# Reshaping an antibody against the cysteine loop of NrdH

A cysteine, the first of a Cys-Val-Gln-Cys motif, sits where a short loop meets a helix in the glutaredoxin-like protein NrdH from Microbacterium. Our binder, an antibody Fv, covers this junction and the neighbouring loops. Every structure and binding effect described here is a computed prediction, and nothing has been measured.

Target: MSLPSHLTAPPSGDITVWTKPSCVQCTAVKRRLTEAGVPFTERDLTAEEHESDLEYFRKLGYRSAPITAHGAVAVPGFVPAEIDRIIAAWRAEKDAEVGA

Starting antibody: VH: EVQLQQSGPELVQPGASVKISCKTSGYTFTDFEMHWVKQSHGKSLEWIGGINPKKGIASYKQSFKDKATLTVDKSSSTAYMELNSLTSEDSAVYYCATMDLQYWGQGTLVTVSA VL: DILLTQSPAILSVSPGERVSFSCRASQSVGNRLHWFQQRINGSPRLLIEYARLFASGIPSRFSGSGSGTDFTLTINSVESEDIADYYCQQSKESPYTFGSGTKLEIK

Numbering runs sequentially along each chain. Antibody residues are marked heavy or light, and all others belong to the target. Each mutant is built on the current lead, initially the starting antibody, and compared with it.

## The loop from K20 to S22 and its neighbours

The first mutant pairs light Y50→M with light F54→V, both in CDR-L2, and computed binding goes down. The tyrosine lies against P21 and T46, whereas methionine reaches only T46. Valine keeps the phenylalanine's packing and backbone hydrogen bond with R63, but light N31 lets go of E48. Proline stacks well with aromatic rings, so the lost P21 contact may matter, though the pair cannot be separated.

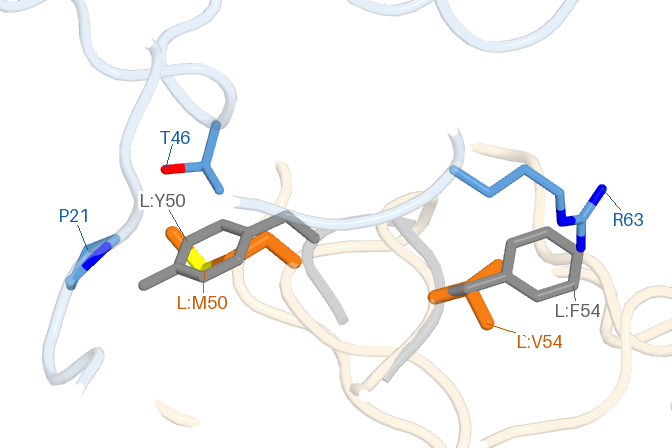
Light Y50→M and light F54→V near P21, T46 and R63, with old side chains gray, new ones orange and target residues blue. Here and below, any dashes link polar atoms that lie close in one sampled model; only those that persist from model to model count as bonds in the text.

With heavy F32→L in CDR-H1 and light E49→Q in the framework, computed binding also goes down. Leucine still touches S22, but neutral glutamine reduces the salt bridge with K20 to a hydrogen bond. In CDR-H3, heavy D100 and heavy Q102 lose their hydrogen bonds to S22. Either change could be responsible.

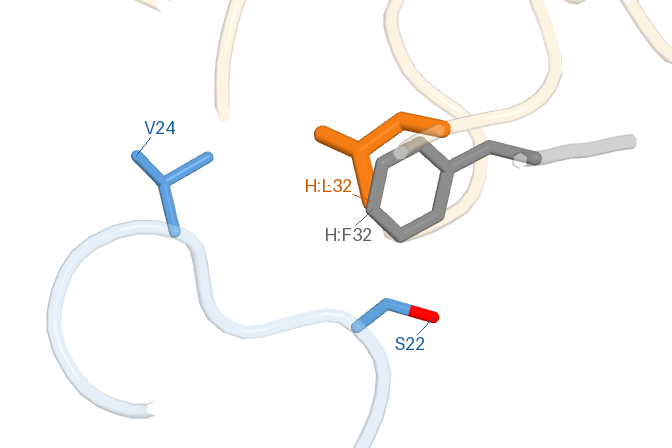
Heavy F32→L beside S22 and V24.

Heavy D100→N, alone in CDR-H3, sends computed binding down. Asparagine keeps the aspartate's hydrogen bond to S22 but no longer packs against it. The two are nearly the same size, which suggests that the charged carboxylate is the better partner for this serine.

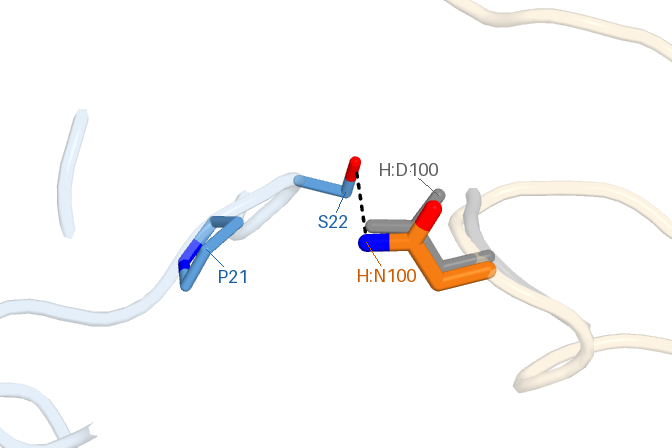
Heavy D100→N beside P21 and S22.

Combine heavy D100→N with light E49→D, and computed binding again goes down. This time the complex has no reliable predicted arrangement, so new contacts cannot be read. Aspartate is shorter than glutamate and may struggle to reach K20.

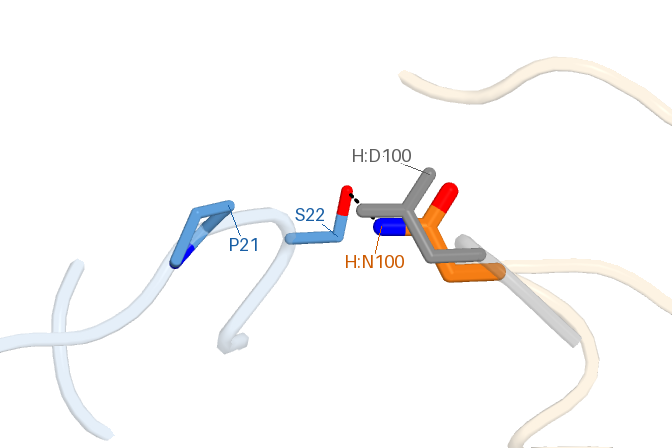
Heavy D100→N, from the double mutant, near P21 and S22.

For light Y50→H with light F54→R, computed binding goes down sharply. The antibody's placement becomes uncertain. Histidine offers P21 and T46 a smaller ring, and arginine puts a positive charge where phenylalanine lay against R63. Both are plausible costs.

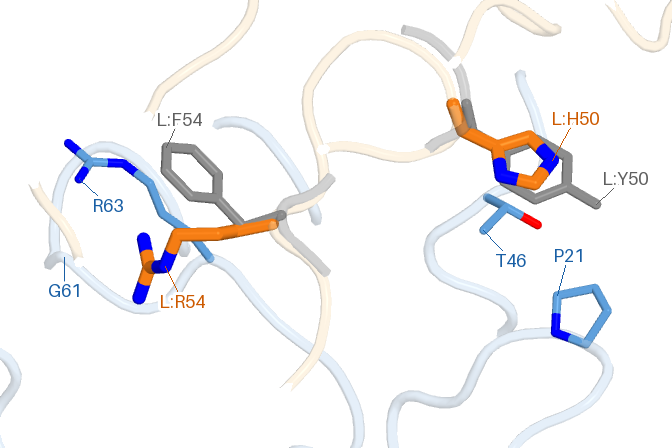
Light Y50→H and light F54→R near P21, T46, G61 and R63.

Heavy F32→H leaves computed binding about level. Histidine rests on S22 as phenylalanine does. Heavy M99 gains contact with that serine, while heavy D100 stops packing against it and light Y50 slips off P21. A more polar ring seems acceptable here, but the lead stays as it is.

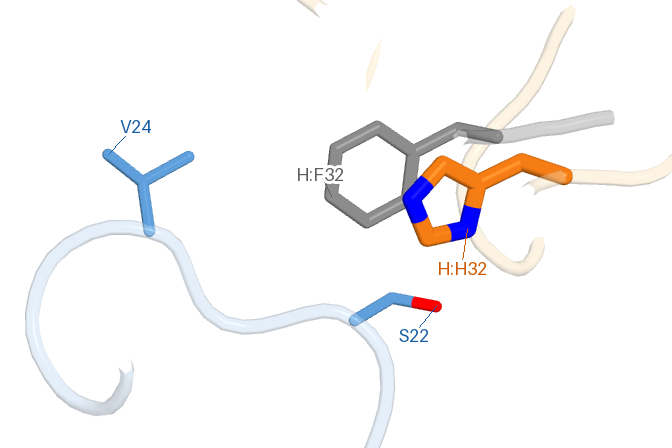
Heavy F32→H beside S22 and V24.

## The flanks at R63 and V24

Light G30→D in CDR-L1, together with light F54→W, makes little difference to computed binding. The glycine only grazes E48, and aspartate finds no lasting partner. Tryptophan spreads across R58 and R63 but gives up the backbone hydrogen bond to R63, which now bonds to the backbone of light I58. Light N31 also loses E48. Gains and losses may cancel, and neither change is kept.

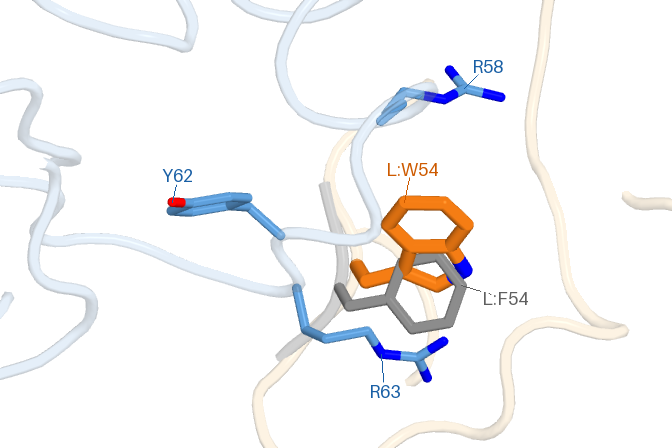
Light F54→W near R58, Y62 and R63.

When heavy F32→L joins light Y50→H, computed binding goes down steeply. No dependable model of the complex emerges. The changes alter the rings covering S22 and P21 at once, perhaps leaving that loop poorly supported. Both mutants carrying light Y50→H fare badly, but neither isolates it.

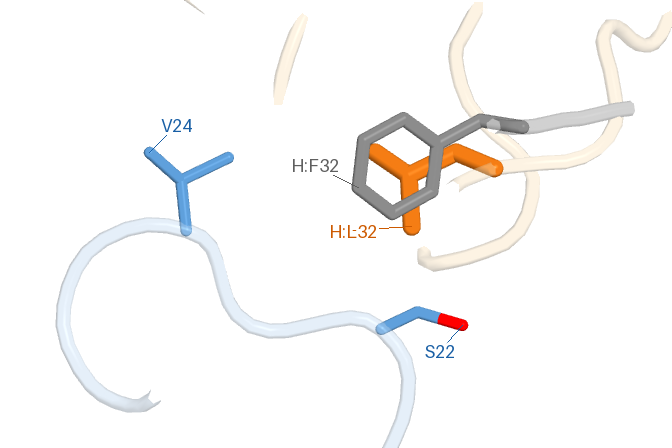
Heavy F32→L, from its pairing with light Y50→H, near S22 and V24.

Heavy F32→G takes computed binding down. Glycine loses the S22 contact and merely brushes V24. Heavy Y27 replaces heavy M99 against V24 and heavy D31 reaches T27 and R31, but heavy D100 and heavy Q102 lose their hydrogen bonds to S22. Those bonds also vanish in the earlier leucine mutant with light E49→Q and survive with histidine, so a ring here may help seat CDR-H3.

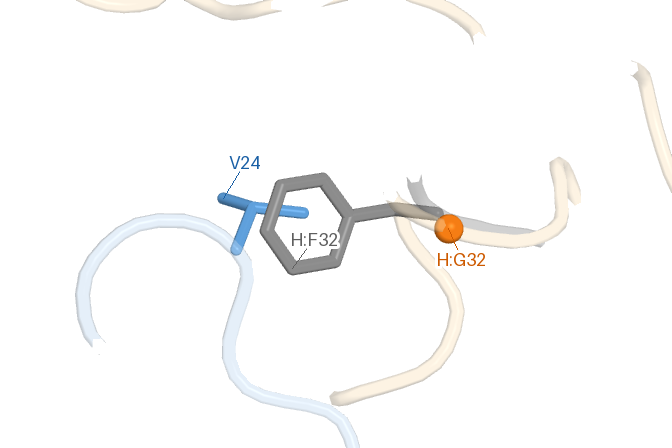
Heavy F32→G near V24, with the old binder laid onto the new pose.

## The patch between K20 and S64

Two CDR-L2 changes, light L53→V and light F54→H, bring computed binding far down. In the lead, the leucine nestles against K20 and S64, and the phenylalanine against R63. The mutant cannot be placed with confidence. Shorter, branched valine may fill the leucine's space poorly, but histidine could share the blame.

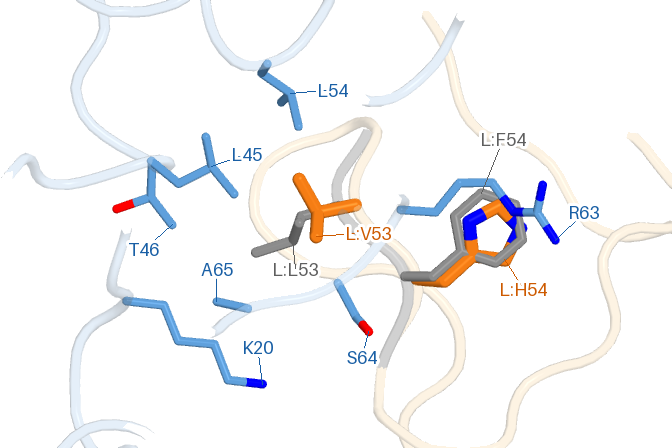
Light L53→V and light F54→H laid onto the earlier design's pose, near K20, L45, T46, R63 and S64.

Computed binding goes down with light L53→F alone. The ring keeps K20 and S64 and adds L45, T46, L54 and A65. However, light F54 loses its backbone hydrogen bond to R63, and light N31 loses its own to E48. The extra bulk probably pushes neighbouring backbone out of position, so more contact need not mean a better fit.

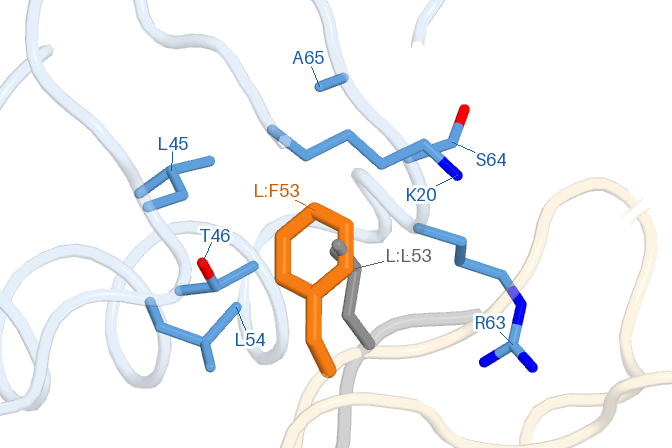
Light L53→F among K20, L45, T46, L54, R63, S64 and A65.

## CDR-H3 at S22 and CDR-L2 at R63

Heavy M99→A in CDR-H3 arrives with light R32→K in CDR-L1, and computed binding goes up. Methionine lies against V24, whereas alanine touches S22, and heavy Y103 takes over at V24. Light N31 loses its backbone bond to E48. Light position 32 has no stable target contact as either residue. The smaller heavy side chain may let CDR-H3 settle closer, although neither change is tested alone. Both enter the current lead.

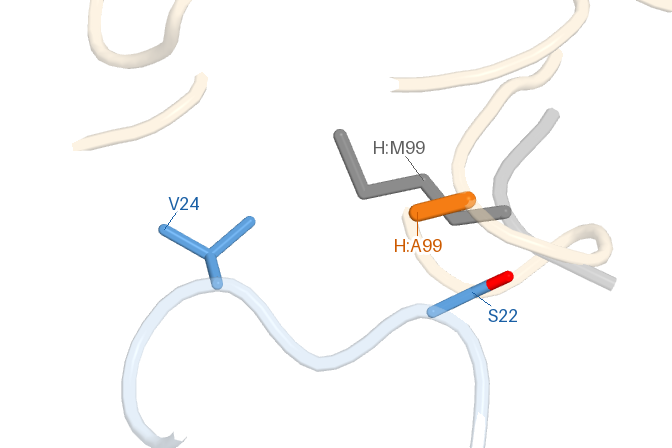
Heavy M99→A beside S22 and V24.

On this new lead, light L53→D drives computed binding sharply down. Aspartate abandons K20 and S64 for salt bridges with R58 and R63. Further bridges link heavy D31 to R31 and light R52 to E55, yet the backbone bond between light F54 and R63 breaks. Exposed charge pairs apparently cannot replace that bond and the leucine's nonpolar fit.

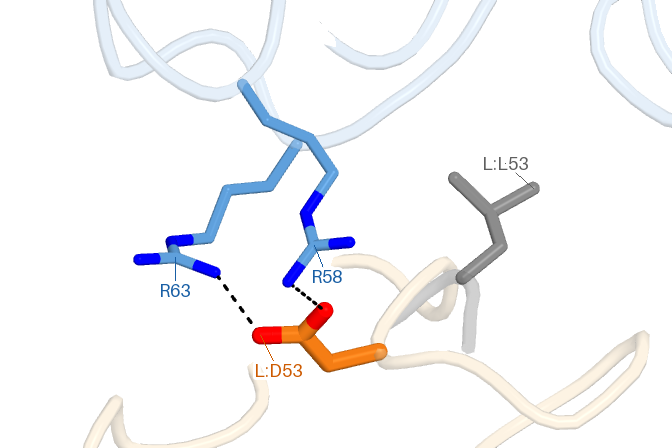
Light L53→D near R58 and R63, with the old binder laid onto the new pose.

With light F54→S, computed binding goes up. Serine preserves both the backbone bond and the packing with R63, and adds a hydrogen bond through its hydroxyl. A ring thus looks unnecessary here, and a small polar group seems to suit the arginine. The serine is carried forward.

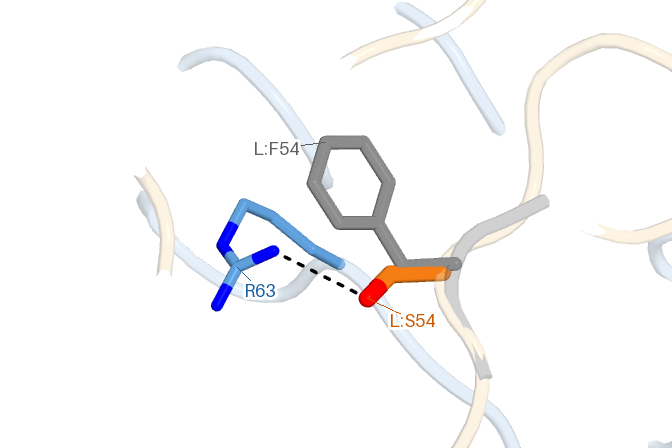
Light F54→S beside R63.

## The two chains around K20

Heavy F32→M plus light L53→H makes computed binding go down a long way. In the current lead, the phenylalanine covers S22 and V24, and the leucine meets K20, L45 and S64. The mutant's arrangement is too uncertain to interpret. Losing the ring on one chain and placing a polar ring in the leucine's space on the other could each hurt.

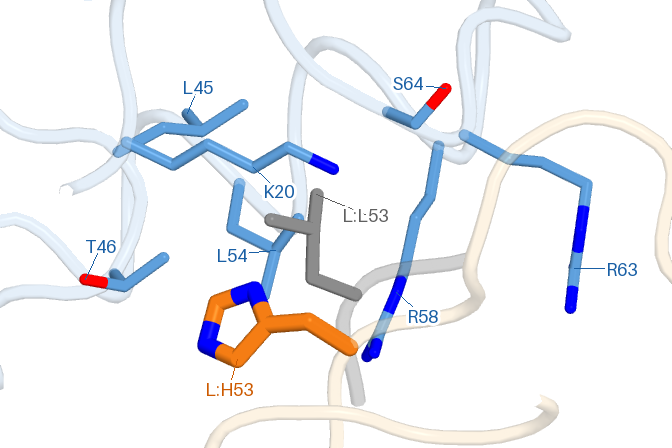
Light L53→H near K20, L45, T46, R63 and S64.

For heavy E33→T in CDR-H1 with heavy Q102→E in CDR-H3, computed binding goes up. Heavy position 33 makes no persistent target contact before or after. Glutamate trades the glutamine's hydrogen bonds to K20 and the S22 backbone for a salt bridge with K20, which now has an acidic partner on each chain. Heavy V2 and heavy Y27 also close on V24, and heavy D31 pairs with R31. The K20 bridge is an appealing explanation, but the threonine may contribute indirectly. Both changes are kept.

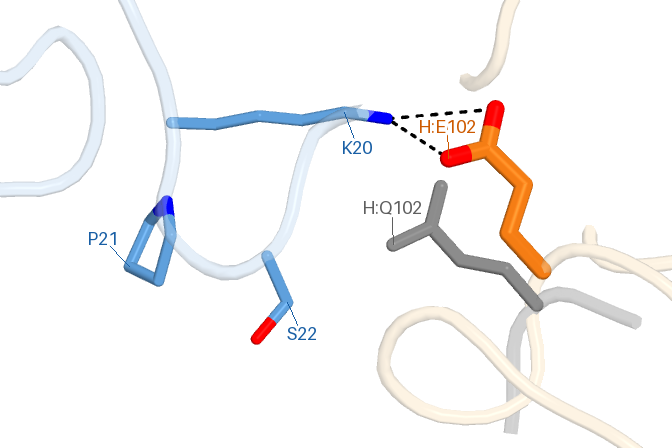
Heavy Q102→E near K20, P21 and S22.

## What the site asks of an antibody

The best design carries heavy E33→T, heavy M99→A, heavy Q102→E, light R32→K and light F54→S. Its computed binding is far above the starting antibody's, and its interface is predicted with confidence.

Final antibody: VH: EVQLQQSGPELVQPGASVKISCKTSGYTFTDFTMHWVKQSHGKSLEWIGGINPKKGIASYKQSFKDKATLTVDKSSSTAYMELNSLTSEDSAVYYCATADLEYWGQGTLVTVSA VL: DILLTQSPAILSVSPGERVSFSCRASQSVGNKLHWFQQRINGSPRLLIEYARLSASGIPSRFSGSGSGTDFTLTINSVESEDIADYYCQQSKESPYTFGSGTKLEIK

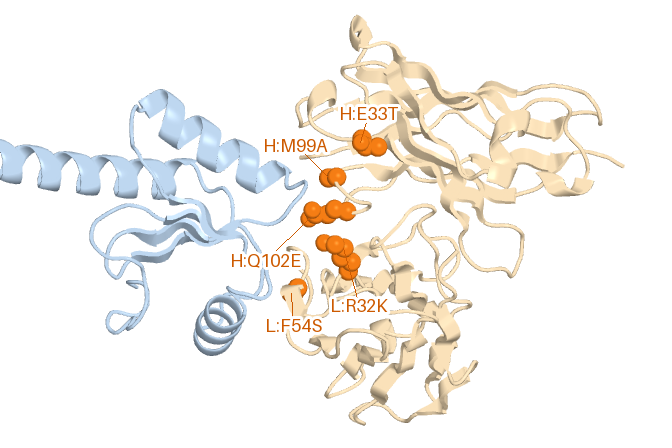
The final complex, with the target pale blue, the binder pale orange and side chains that differ from the start as orange spheres.

Around K20 and S22, the predictions favor acidic side chains: glutamates at light 49 and heavy 102 for the lysine, and aspartate at heavy 100 for the serine. They favor a ring at heavy 32, where phenylalanine covers S22, C23 and V24, and retaining light Y50 over P21 and T46, though that position is only varied in pairs. A small residue at heavy 99 fits the best design, in which heavy V2, heavy Y27 and heavy Y103 surround V24.

In CDR-L2, the predictions favor leucine at light 53 against K20, L45 and S64, and serine at light 54. The serine's hydroxyl bond is not evident in the final model, but its backbone bond to R63 persists. Avoid extra bulk or negative charge at light 53, glycine at heavy 32 and asparagine at heavy 100. Added packing or salt bridges do not raise predicted binding in these mutants when they come at the cost of the hydrogen bonds to S22 or the R63 backbone.